Interviewer: The target is a YopX protein domain-containing protein from Clostridium, possibly just one domain of it: MSRQIKFRAWHKNSNHMCQNVKTDLLERDYLIFMQYTELSDINGDNIYEGDIVYQTSKILSSEDINFTGEVKFYDGSWWIDNGINAIYLFNKYCENRIVGNRFEGLRY

The starting design is a 74-residue minibinder: GPVDRAAVRRVARRLRRLARRQGYDASDLSDRFIDSLSDAELERLLENASNVYIYFMDNPEAGMAAAVRRVLAQ

Here is the predicted structure of the unmutated complex.
């Protein structure tokens, strides 16, 4: 089984999100790399580091589970982190929806 | 399998648009230039379009076709 190791990168000099950027470019200081989490959202879109994700419970009686934050990696895991609290990105009882990213802001 | 040429045309248009947004002309990434590339080379272009853009922005005076050739040489 092969891991899907891939990156996107924010190009600071042109304000452009570059997809599928190769690691031979890691040393360029005008690129900010974001790792693929190997997870997809409810729309089938790949979730990357720096995405802003809205997580909700699949169980209707759990309406308290409404959490939005930035996708970050630390402590051996992917988290949705809002700067105050954090929850695991992976949760089989929840759905994730990408609502933006830290460079381009929120989608509408 | 054979390369998706509609996808190649979309990528080429996107690369030219991105260059134009930054004040550069990338019309050397033409249909004629694309037609000169093999299916394998076009697949590599599709997979590495962002690297093409990044190389182009490093030296726009050399042109977009040169950035493509740099990616293909790797």
């Amino acid at each position: 089984m092969s891991r899907q190791i891939k990156f996107r990168a924010w190009h600071k000099n042109s304000n452009h999100m570059c997809q599928n950027v190769k690691t031979d470019l890691l040393e360029r200081d005008y690129l900010i790399f974001m790792q693929y989490t190997e997870l997809s959202d409810i729309n089938g879109d790949n979730i990357y580091e720096g995405d802003i994700v809205y997580q909700t419970s699949k169980i209707l009686s759990s309406e308290d589970i409404n959490f939005t934050g930035e996708v970050k990696f630390y402590d051996g895991s992917w988290w949705i982190d809002n700067g105050i609290n954090a929850i695991y990105l992976f949760n089989k009882y929840c759905e994730n929806r990408i609502v933006g990213n830290r460079f381009e802001g929120l989608r509408y | 399998g054979p390369v998706d040429r509609a996808a190649v045309r979309r990528v080429a248009r996107r690369l030219r648009r991105l260059a134009r947004r930054q004040g550069y002309d990338a019309s050397d990434l033409s249909d004629r230039f694309i037609d000169s590339l093999s299916d394998a080379e076009l697949e590599r272009l599709l997979e590495n379009a962002s690297n093409v853009y990044i190389y182009f922005m490093d030296n726009p005076e050399a042109g977009m076709a040169a950035a493509v050739r740099r990616v293909l040489a790797q």

Where do they meet?

Designer: Mostly along the binder's third helix. Its I54 sits against a hydrophobic patch formed by target C18, V21, L25 and L31. Binder S50 and N51 hydrogen-bond to the target backbone, binder Y53 lies against target H11, H16 and C18, and binder D58 reaches target loop residues R28 and Y30. All structures and binding outcomes here are computed, not measured.

Interviewer: Call the best design so far the parent. How does a variant with binder swaps E47→Q and I54→L compare with it?

Designer: It falls short in predicted affinity, so the parent stays. E47 only grazes target N20 and K22, while I54 occupies the hydrophobic patch. The variant has no reliable pose to show which swap is responsible.

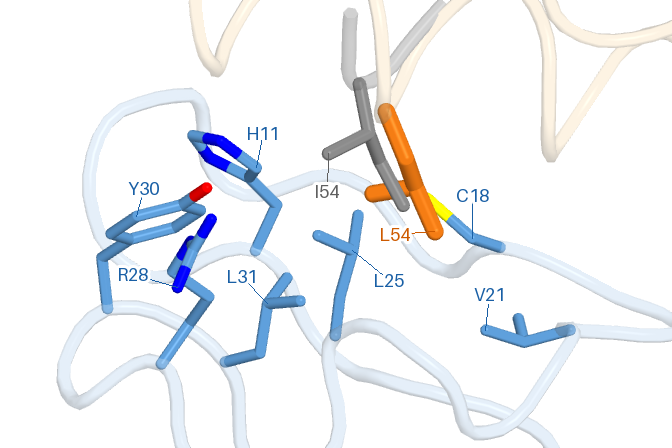
I54→L near target C18, V21, L25 and L31, with the old side chain gray, the new one orange and target residues blue. These views use one predicted model apiece and draw its polar contacts as dashes; the description keeps to bonds found in a majority of the models.

Interviewer: True or false: Y53→M with I54→L favors binding.

Designer: False; predicted binding is far worse, and both are dropped. Methionine lacks the ring that rests on the target histidines and the hydroxyl that bonds to target S14. That may contribute, though the new contacts are uncertain.

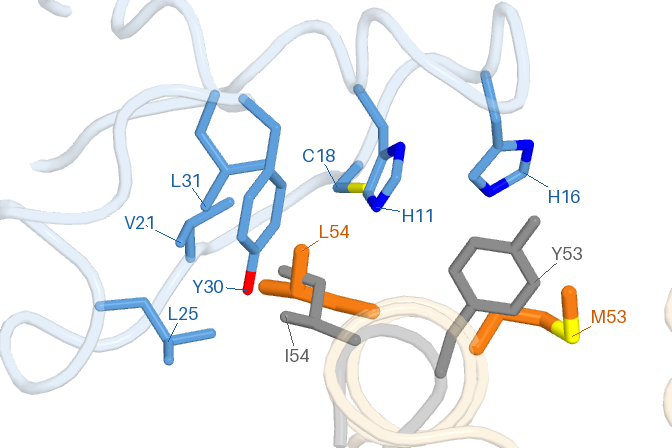
Y53→M and I54→L near target H11, H16, C18 and L25.

Interviewer: What is the effect of M57→L with D58→E?

Designer: Positive, by prediction, and this becomes the parent. L57 touches target H11 as methionine does. E58 keeps the salt bridge to target R28 and the hydrogen bond to Y30, and also rests against that tyrosine. Its extra reach may help, but the swaps come together and other contacts shift too.

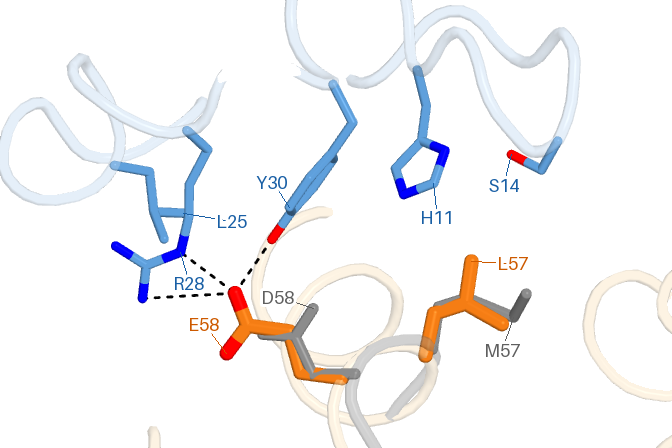
M57→L and D58→E near target H11, R28 and Y30.

Interviewer: Is the R70→K variant a better binder than the parent?

Designer: No, they are predicted to be on par, so R70 stays. This fourth-helix arginine lies near the similarly charged target R28. Lysine makes no lasting target contact, so that repulsion seems to cost little.

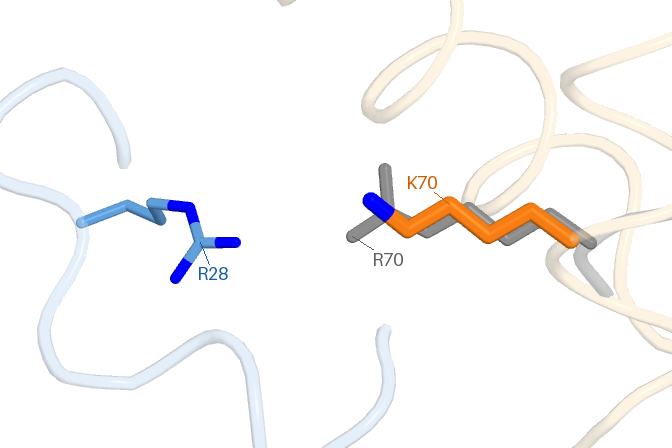
R70→K near target R28.

Interviewer: How does Y53→H compare?

Designer: It closely matches the parent in modelled affinity and is not kept. Histidine still hydrogen-bonds to target S14 and leans on H16, suggesting that a smaller ring can do the job.

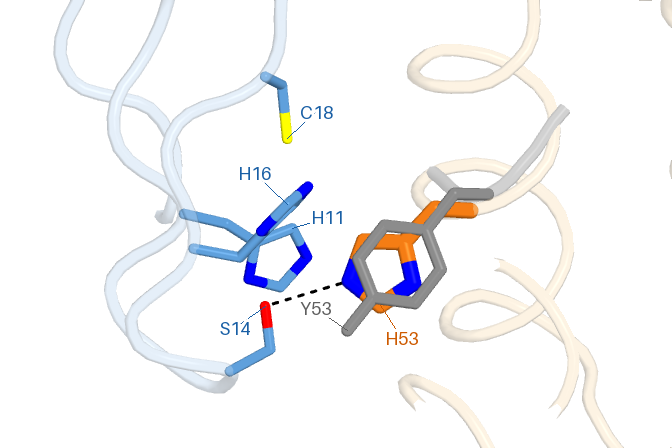
Y53→H near target S14 and H16.

Interviewer: True or false: N51→D with Q74→E favors binding.

Designer: False; the pair is predicted to disfavor it strongly and is discarded. In the parent, N51 hydrogen-bonds to the backbone of target N20 and K22, and the binder's terminal Q74 bonds to that same lysine. Aspartate cannot donate hydrogen bonds as asparagine does, a plausible cause, but there is no dependable pose and neither swap is isolated.

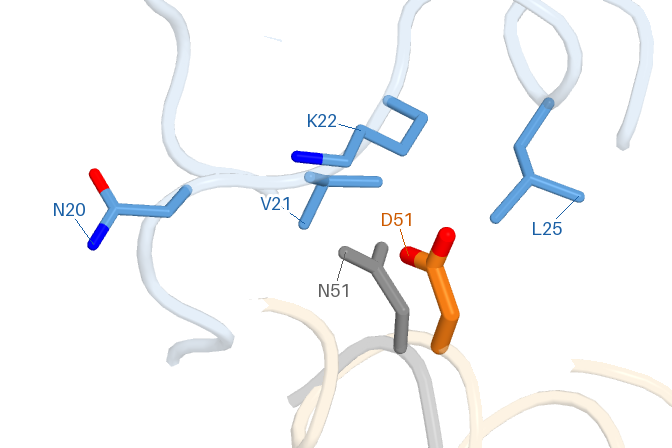
N51→D near target N20, V21 and K22.

Interviewer: What is the effect of S50→D with Y53→F?

Designer: Strongly positive in the predictions, making this the parent. D50 retains serine's contacts with target C18 and the Q19 backbone, and adds a hydrogen bond to target H16. F53 gives up the bond to target S14 but still lies against S14 and H16, while binder N51 gains contact with target V21. A carboxylate suits a neighboring histidine, though the credit belongs to the pair.

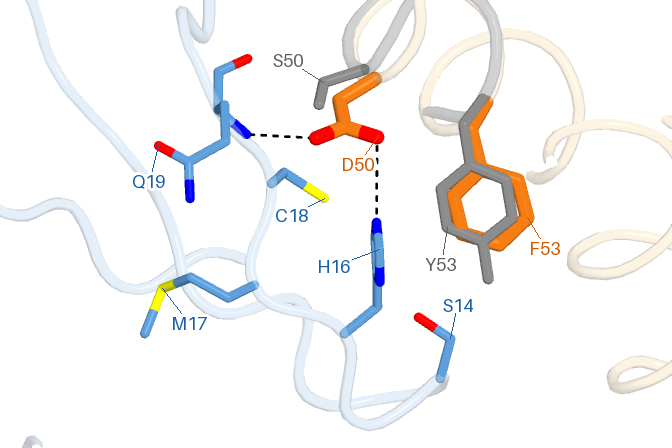
S50→D and Y53→F near target S14, H16, C18 and Q19.

Interviewer: Does E58→L make a better binder?

Designer: No, it is predicted to be a far poorer one, so E58 stays. Leucine can form neither the salt bridge to target R28 nor the hydrogen bond to Y30. No trustworthy pose emerges, which suggests these polar links anchor the helix.

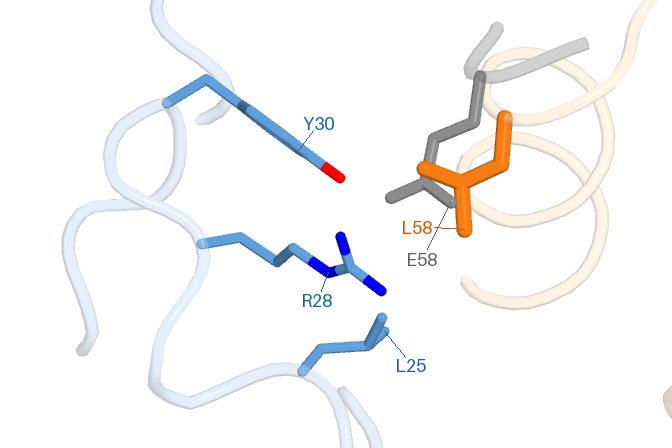
E58→L near target R28 and Y30.

Interviewer: How does D50→E measure up to the parent?

Designer: It falls far short in computed affinity, and D50 remains. Glutamate keeps the contacts with target H16, C18 and Q19, even adding packing against Q19, so the contacts do not explain the loss. Perhaps the longer chain fits only with strain.

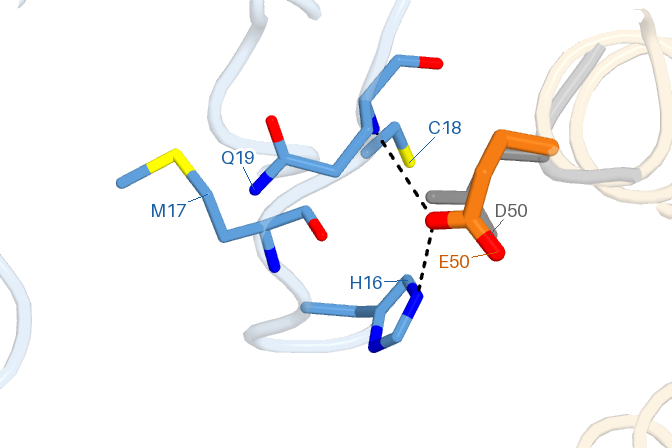
D50→E near target H16, C18 and Q19.

Interviewer: True or false: N48→Y favors binding.

Designer: True, as modelled, and Y48 joins the parent. Asparagine hardly reaches target K22, whereas tyrosine lies against both N20 and K22. The broad ring probably covers more surface, outweighing the lost contact between binder N51 and target V21.

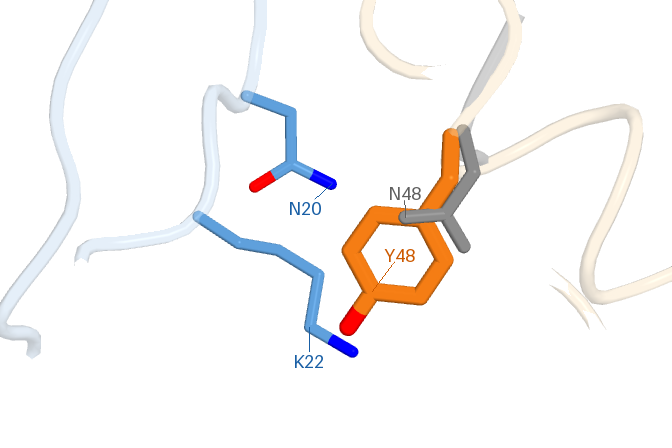
N48→Y near target N20 and K22.

Interviewer: What is the effect of I54→L alone?

Designer: Sharply negative for predicted binding, so I54 stays. Leucine touches the same four target residues, plus H11. Elsewhere, binder R14 loses its hydrogen bond to target H16, while gains include a salt bridge from binder R70 to target D24. These contacts give no clear explanation; the patch may prefer isoleucine's shape, which branches nearer the backbone.

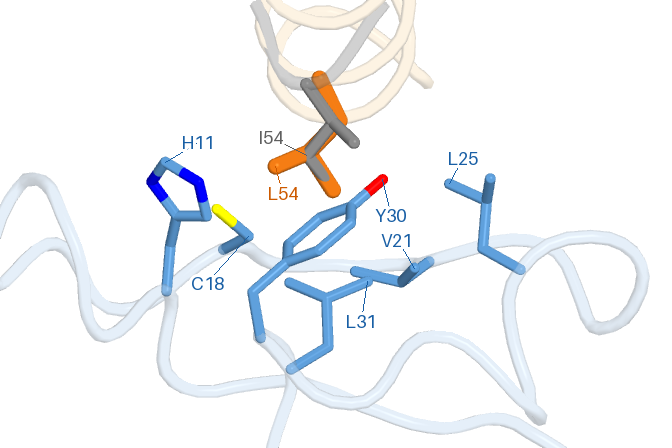
I54→L near target H11, C18, V21, L25 and L31.

Interviewer: Is the R44→M variant the better binder?

Designer: No, expected binding is about equal, and the parent stands. Methionine removes a positive charge near target K22 but finds no stable contact of its own. Again, relieving a like-charge pairing appears to achieve little.

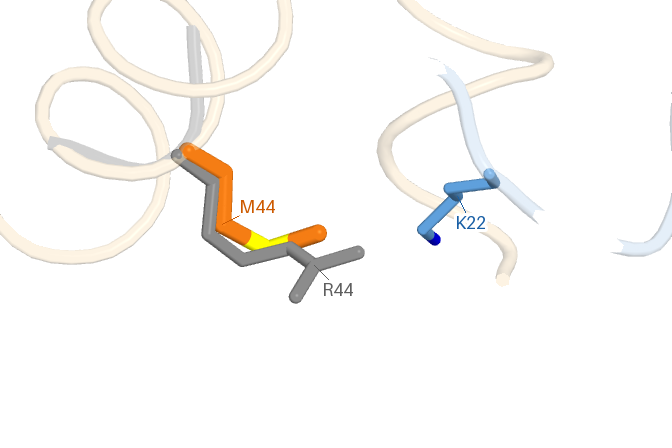
R44→M near target K22.

Interviewer: How does E47→I compare in affinity?

Designer: It is predicted to be roughly level and is not carried forward. The hydrogen bond to target N20 comes from the binder's backbone, so it survives. Isoleucine adds packing against that asparagine as binder Y48 loses it, possibly an even trade.

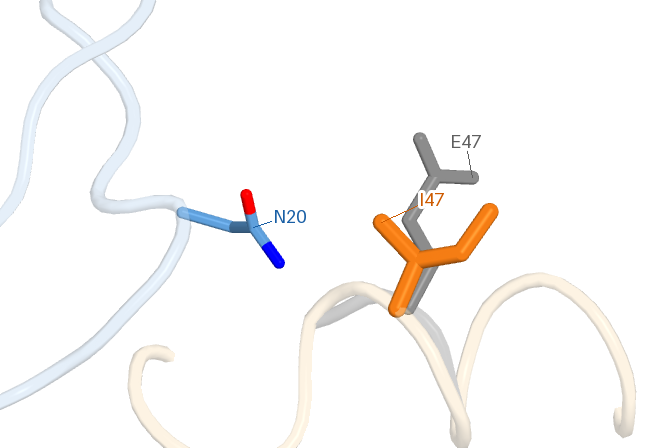
E47→I near target N20.

Interviewer: True or false: D50→M with N51→T favors binding.

Designer: False; computed binding is much worse, and neither is kept. The parent's two residues hydrogen-bond to target H16 and the backbone of Q19, N20 and K22. Methionine lacks the carboxylate and threonine is shorter than asparagine, so the network probably suffers, although the variant cannot be placed reliably.

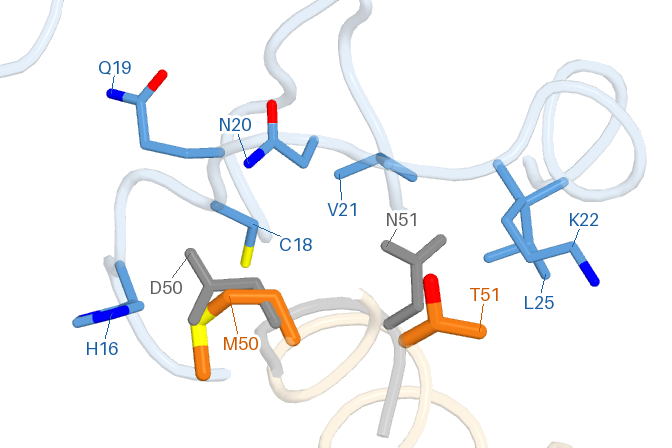
D50→M and N51→T near target H16, Q19, N20 and K22.

Interviewer: What does Y48→W with F53→Y do?

Designer: Neutral, by prediction, leaving the parent in place. Tryptophan covers target N20 and K22 as tyrosine does. Y53 regains the bond to target S14, but binder R14 and D50 both lose theirs to target H16. Gains and losses may cancel.

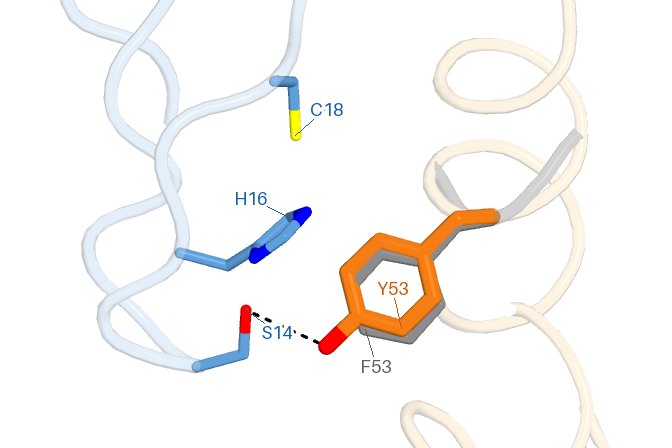
F53→Y near target S14, H16 and C18.

Interviewer: Does D50→S with E58→D give a better binder?

Designer: No, a far poorer one in the predictions, so both are dropped. Serine holds the target Q19 backbone but loses H16. Aspartate keeps its polar links to target R28 and Y30 but no longer rests against the tyrosine. Binder R14 also loses its bond to target H16, and binder Y48 its packing with target N20. The cost cannot be assigned to either swap alone.

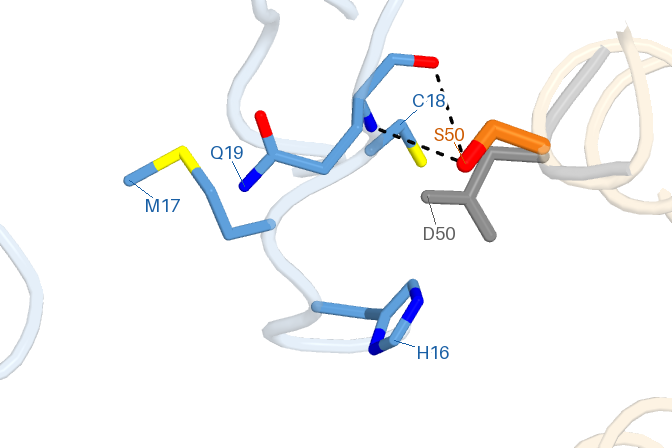
D50→S near target H16, C18 and Q19.

Interviewer: Which design comes out best overall?

Designer: The one carrying N48→Y, S50→D, Y53→F, M57→L and D58→E. It has a confidently modelled interface and is predicted to bind far better than the start: GPVDRAAVRRVARRLRRLARRQGYDASDLSDRFIDSLSDAELERLLEYADNVFIYFLENPEAGMAAAVRRVLAQ

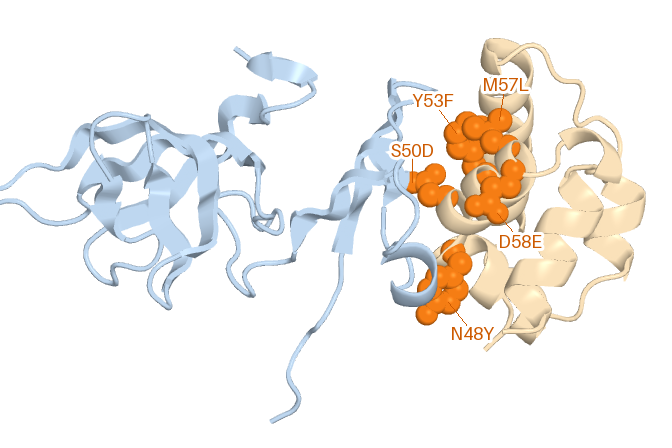
The whole final complex, with the target pale blue, the binder pale orange and side chains that differ from the start as orange spheres.

Interviewer: What does this target want from a binder?

Designer: The predictions favor a helix with a hydrophobic center flanked by polar anchors. Binder position 54 suits isoleucine, set against target C18, V21, L25 and L31. On one side, binder D50 and N51 hydrogen-bond to the target backbone, with the aspartate also reaching target H16. On the other, binder E58 engages target R28 and Y30. Aromatic rings suit binder position 48, over target N20 and K22, and position 53, against target H16, with some apparent freedom in ring type.

The predictions disfavor leucine at 54 or 58 and glutamate at 50. Replacing N51 or removing the ring at 53 also looks risky, though that evidence comes only from paired swaps. The changes at binder 44, 47 and 70 make little difference. At the core positions, side-chain length and branching appear to matter even when the chemistry is conserved.